# Side-chain edits in a minibinder for a cyanobacterial DUF5678 protein

The target is a DUF5678 domain-containing protein from Cyanobacteriota.

Target sequence: MNTKELLQQVKYILDDRGNQTAVQMDLELWQKLQPLLKSLSAHEEIQQRRKNLDEIIPWEEFQLELAAMNFPTIYNCPEDFISAIKESFARGGLHIARRLAYRGVELYPDREILNKYARILAPPVVKVSPSSPERRQNFLANHEWLKENRFKYRGRWIALRNGKLLGNAADVDELVAQVGDLKGIFFTRVV

Starting binder: SMYDFDPKNDVLVEFSIGGLQIPMPMSKEAYEALMKALEGKSEEEREKVIDKYLLPFIKDDFDNA

Computed backbone of the complex, before any changes:
Amino acid sequence: MNTKELLQQVKYILDDRGNQTAVQMDLELWQKLQPLLKSLSAHEEIQQRRKNLDEIIPWEEFQLELAAMNFPTIYNCPEDFISAIKESFARGGLHIARRLAYRGVELYPDREILNKYARILAPPVVKVSPSSPERRQNFLANHEWLKENRFKYRGRWIALRNGKLLGNAADVDELVAQVGDLKGIFFTRVV
Amino acid sequence: SMYDFDPKNDVLVEFSIGGLQIPMPMSKEAYEALMKALEGKSEEEREKVIDKYLLPFIKDDFDNA
Repeated sequence: MNTKELLQQVKYILDDRGNQTAVQMDLELWQKLQPLLKSLSAHEEIQQRRKNLDEIIPWEEFQLELAAMNFPTIYNCPEDFISAIKESFARGGLHIARRLAYRGVELYPDREILNKYARILAPPVVKVSPSSPERRQNFLANHEWLKENRFKYRGRWIALRNGKLLGNAADVDELVAQVGDLKGIFFTRVV
Repeated sequence: SMYDFDPKNDVLVEFSIGGLQIPMPMSKEAYEALMKALEGKSEEEREKVIDKYLLPFIKDDFDNA
């Protein structure tokens, strides 16, 4: 199907004055356009960066817009996502890195590193629980264990409860599988 | 760096990090400041505030992933 025929199948989104402001297309049609759009998108990005060489970070904004549209990104491989996630994180854009990681996992669910990024960057939840003597004692016991034992487990993930080591592993997913129950368990990577 | 927990002035606040519930010590004053900073904010704004607080705890895991 030529480009003209493909465009005839899109829907146009209008603003309140009747101006066309966006397009909606089937995901299958979008995927067929990807090779052409990559070339075009790369060219436009270069031109845009030449025009906007100030304090703006257009690449991060562009990636966020793509993620927000739930369309396949112009990235062709997991490595493109990995690089973008690392750059966004380094710039302090945790929310951008988070969305990129979730999108990357959606497209490449078998890539372990993308799944790790999505887990590490998962939206934080703050829960405040009533302090109890038991919870304080658990924390203090685990803290004391770490003071005495951290050198033995440097570089590994550990699971502690009431000052007792429940398990250790090189990978947190492996450790979670070993211990099973996550309640009341302190997980940390020993540095 | 081990936090020197003070039972009189510190509280334990649970954070969900990477799907795990992590008890984190902080002073009552710091906890109250955090709760005040979250007050009246949208979900997205609350995430950004919490992200700044959590960055030191996830940076090592991220860098070593």

All structures and binding effects here are model predictions, not experimental measurements.

## The binder's second helix and tail

Asp51Glu likely makes the binder looser than the starting design. In the binder's second helix, Asp51 rests against target Leu94 and forms a salt bridge with target Arg98. Glutamate keeps the charge but adds a methylene, so reach may matter here. The candidate has no reliable modelled pose to check that against, and Asp51 stays.

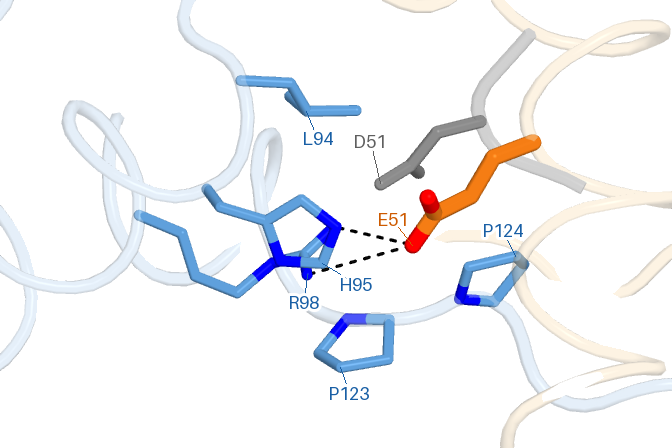
Asp51Glu near target Leu94, His95 and Arg98, with the old side chain gray, the new one orange and target residues blue. These views use one predicted model apiece and draw its polar contacts as dashes; the text goes by what most predictions agree on, which may be fewer bonds.

With Phe62Lys, predicted binding goes down. Phe62, late in the same helix, sits among target Ile85, Lys86, Phe89, Tyr117, Ile120 and Leu121. The lysine variant cannot be placed with confidence, but trading an aromatic ring for a charge in such a greasy pocket probably costs both packing and hydration. Phe62 is kept.

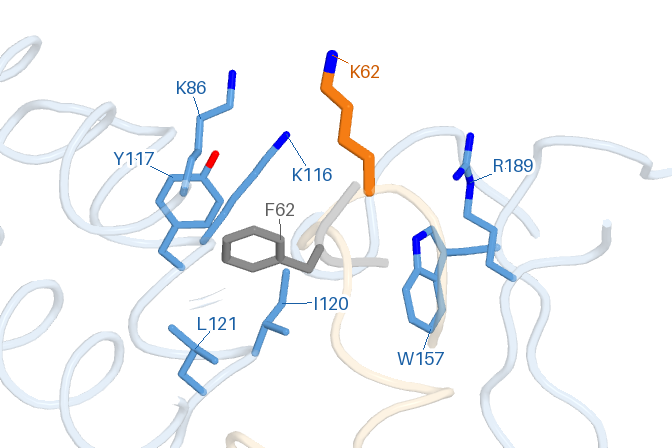
Phe62Lys laid onto the earlier design's pose, with target Lys86, Tyr117, Ile120 and Leu121.

Ala65Leu retains about the predicted affinity of the starting design. The binder's last residue touches target Tyr117 as alanine, and leucine also reaches target Lys116 and Ile120. Meanwhile, binder Asp61 loses contact with Ile120, so the packing may simply be redistributed. The edit is not carried forward.

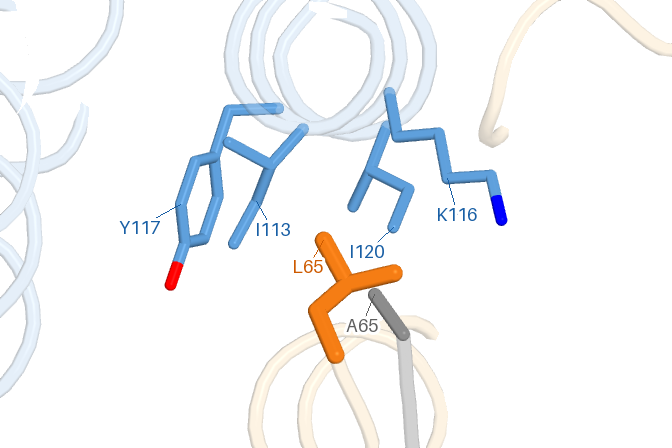
Ala65Leu beside target Lys116, Tyr117 and Ile120.

In the Ala65Gly candidate, the modelled interaction weakens. Glycine lacks the methyl group that meets target Tyr117, and no dependable pose emerges. Since alanine and leucine do equally well, the tail seems to need some side chain, either for packing or to limit flexibility. Ala65 remains.

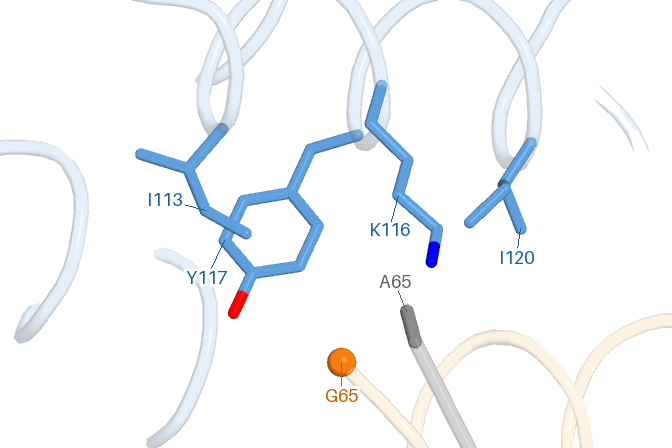
Ala65Gly with target Ile113, Lys116, Tyr117 and Ile120.

## The first strand and the helix face near target Pro124

Ser16Glu is expected to bind more tightly than the starting design. Position 16, on the binder's first strand, makes a backbone-to-backbone hydrogen bond with target Val125 and lies against that residue. Glutamate preserves both contacts and adds a salt bridge to target Lys127. Contacts also shift at the binder's N-terminus, where Met2 gains target Phe186 and Tyr3 gains target Arg150. This becomes the best design so far.

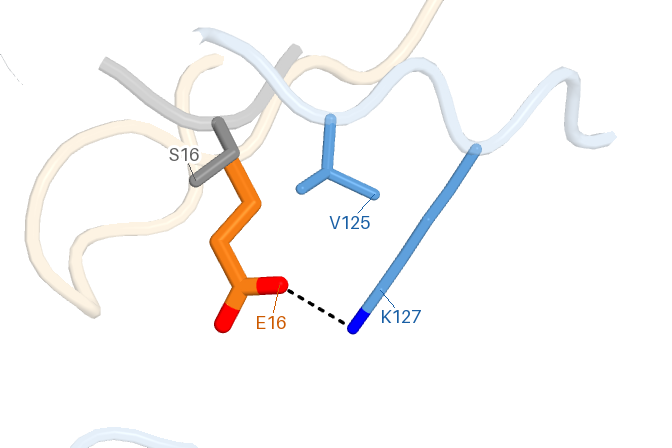
Ser16Glu next to target Val125 and Lys127.

Glu16Leu moves predicted binding neither up nor down. Leucine keeps the hydrogen bond and packing with target Val125 but gives up the salt bridge to Lys127, so that bridge looks dispensable. Perhaps either longer side chain covers the neighboring target surface better than serine does, though contacts change elsewhere too. Glu16 is carried forward.

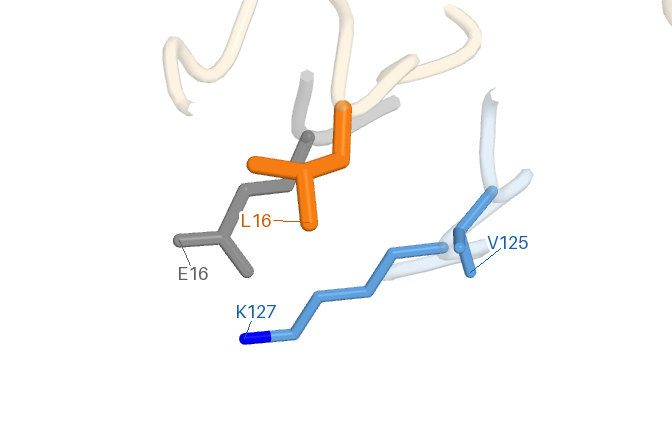
Glu16Leu alongside target Val125 and Lys127.

For Glu47Trp, computed affinity is diminished against the best design so far. Glu47, in the second helix, leans on target Arg98 and pairs with its charge. Tryptophan removes the charge and introduces a bulky ring. Either could matter, and the variant's pose is too uncertain to separate them. Glu47 stays.

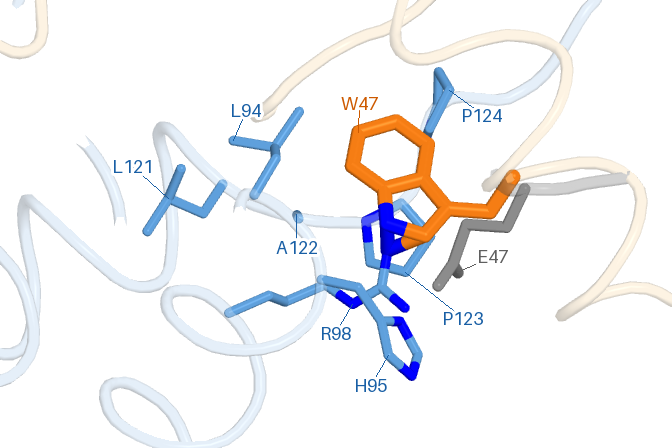
Glu47Trp among target His95, Arg98, Pro123 and Pro124.

The Phe15Val candidate has a weaker predicted interaction with the target. Phe15, on the first strand, contacts target Val126. Valine generally suits strands, so lost reach or poorer packing within the binder is a more plausible cause than backbone preference. No trustworthy pose is available to confirm this, and the edit is dropped.

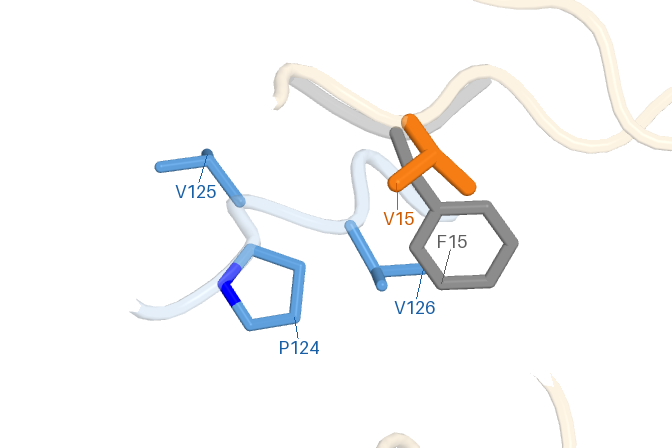
Phe15Val by target Pro124, Val125 and Val126.

Ile50Phe is predicted to loosen binding relative to the best design so far. From the second helix, Ile50 nestles against target Pro124 and Val126. Phenylalanine is also hydrophobic, but its broad, rigid ring may not fit the same space. Its own contacts cannot be assigned reliably, and Ile50 is retained.

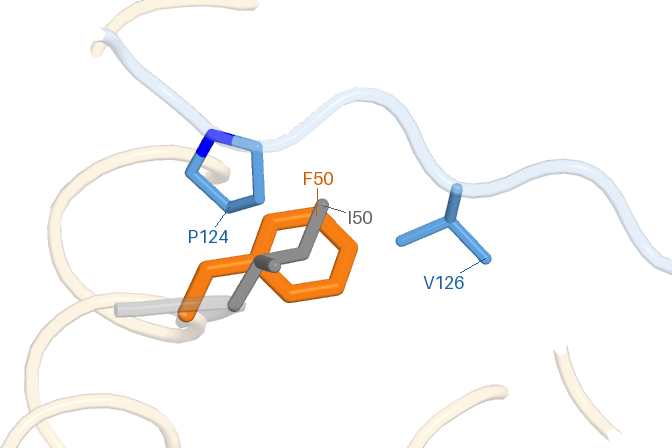
Ile50Phe with target Pro124 and Val126.

With Ile17Gln, predicted binding rises sharply. Ile17, on the first strand, offers only nonpolar contact with target Pro124, whereas glutamine hydrogen-bonds to the backbone of target Ile120 and Ala122. Its amide probably satisfies polar groups that a hydrocarbon cannot. The second helix also gains contacts, with binder Glu47 meeting target Pro123 and Pro124, and binder Asp51 meeting Pro124. This candidate is now the best design so far.

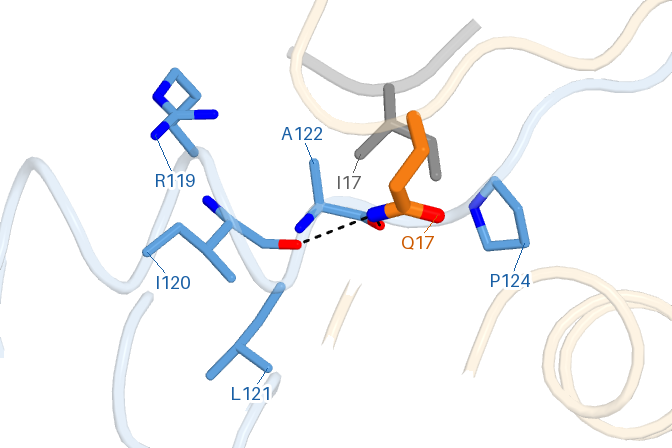
Ile17Gln near target Ile120, Ala122 and Pro124.

Glu47Ala holds on to the computed affinity of that design. Alanine loses the salt bridge to target Arg98 and the contact with Pro124, but still touches Pro123. Although the background has changed, this suggests that tryptophan's earlier problem is bulk rather than the missing charge. Glu47 is left in place.

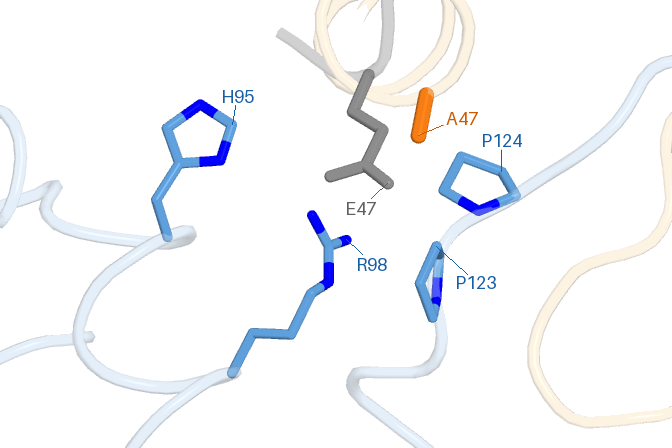
Glu47Ala beside target Arg98, Pro123 and Pro124.

## The helix end near target Trp157

In the Asp61Arg candidate, the modelled interaction is strengthened. Asp61, late in the second helix, pairs with target Arg119 and touches Ile120 and Trp157. Arginine keeps that packing, extends to target Val172 and forms its salt bridge with target Asp173 instead. Its length plausibly lets it cover more nonpolar surface while still finding an opposite charge. Arg61 joins Glu16 and Gln17 in the best design so far.

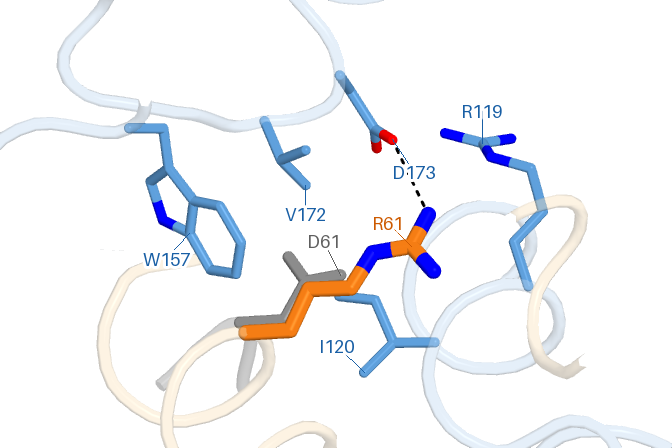
Asp61Arg with target Arg119, Trp157, Val172 and Asp173.

## Along target Pro124 to Ser131, and the binder's N-terminal loop

Glu14Lys is expected to make the binder neither tighter nor looser. Glu14, on the first strand, bonds through its backbone to target Ser129, hydrogen-bonds to Ser131 and lies against Ser131 and Arg135. Lysine keeps only the backbone bond and brings a like charge close to target Arg135. That tolerance suggests the main chain does the important work here. Glu14 stays.

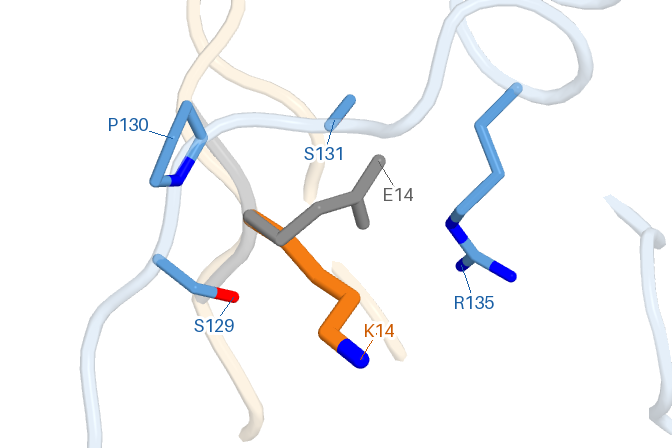
Glu14Lys near target Ser129, Ser131 and Arg135.

Arg46Met leaves predicted binding level. At this second-helix position, both residues rest against target Val126. Arginine presumably makes the contact with its hydrocarbon stem, which methionine can mimic without a charge. The edit is not adopted.

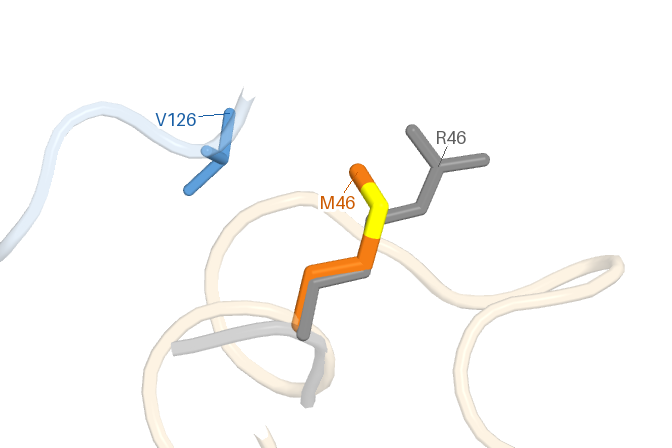
Arg46Met next to target Val126.

With Met2Leu, computed affinity is likewise retained. In the N-terminal loop, Met2 contacts target Phe139, Asn142, His143, Leu146 and Phe186. Leucine keeps the hydrophobic partners and a backbone hydrogen bond to His143, while trading the packing against Asn142 and His143 for target Thr188. Either nonpolar side chain appears adequate, and Met2 remains.

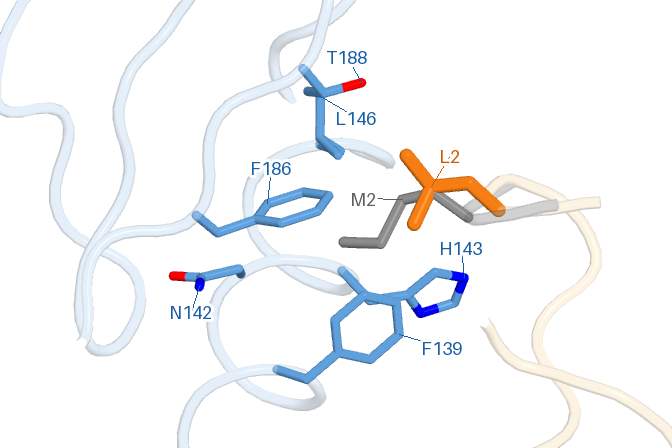
Met2Leu among target Phe139, His143, Leu146, Phe186 and Thr188.

In the Ile50Met candidate, the predicted interaction weakens. In the best design so far, Ile50 spans target Pro124, Val126 and Val128, but methionine misses Val128. The binder's first strand also loses contacts, including the backbone bond from Glu14 to target Ser129, although binder Met35 picks up Val128. With phenylalanine also faring worse, the site seems to prefer isoleucine's compact, branched shape. Ile50 is kept.

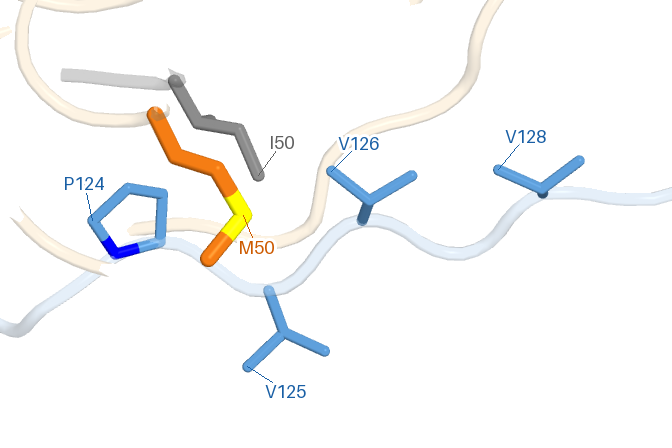
Ile50Met by target Pro124, Val126 and Val128.

## The whole interface

The best design overall carries Ser16Glu, Ile17Gln and Asp61Arg. It has a confidently modelled interface and is predicted to bind far better than the start.

Final binder: SMYDFDPKNDVLVEFEQGGLQIPMPMSKEAYEALMKALEGKSEEEREKVIDKYLLPFIKDRFDNA

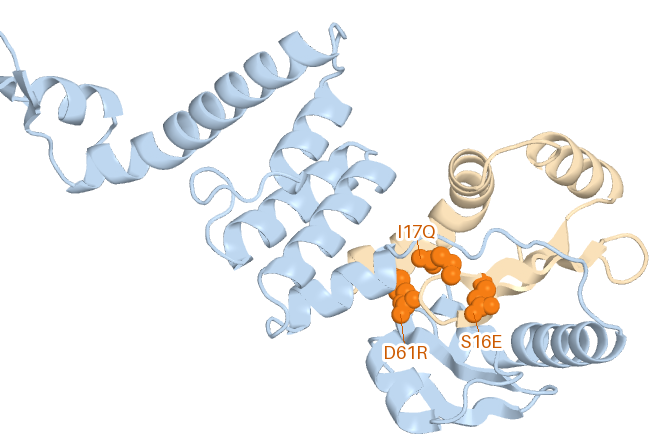
The final complex, with the target pale blue, the binder pale orange and side chains that differ from the start as orange spheres.

The predictions favor a binder that pairs its first strand with the target's backbone around Val125 to Ser131 and supports it with well-fitted hydrophobic side chains. These include Phe15 and Ile50 along that stretch, and Phe62 in the pocket around target Phe89 and Tyr117. They also favor glutamine at binder position 17 to bond with the target backbone, arginine at 61 to reach target Asp173, aspartate at 51 beside target Arg98, and glutamate or leucine over serine at 16.

Binder positions 2, 14 and 46 tolerate the edits tried, as do 47 with alanine and 65 with leucine, and the salt bridges from 16 and 47 appear optional. The predictions argue against a bulky ring at 47, phenylalanine or methionine at 50, a longer acid at 51, valine at 15, lysine at 62 and glycine at 65.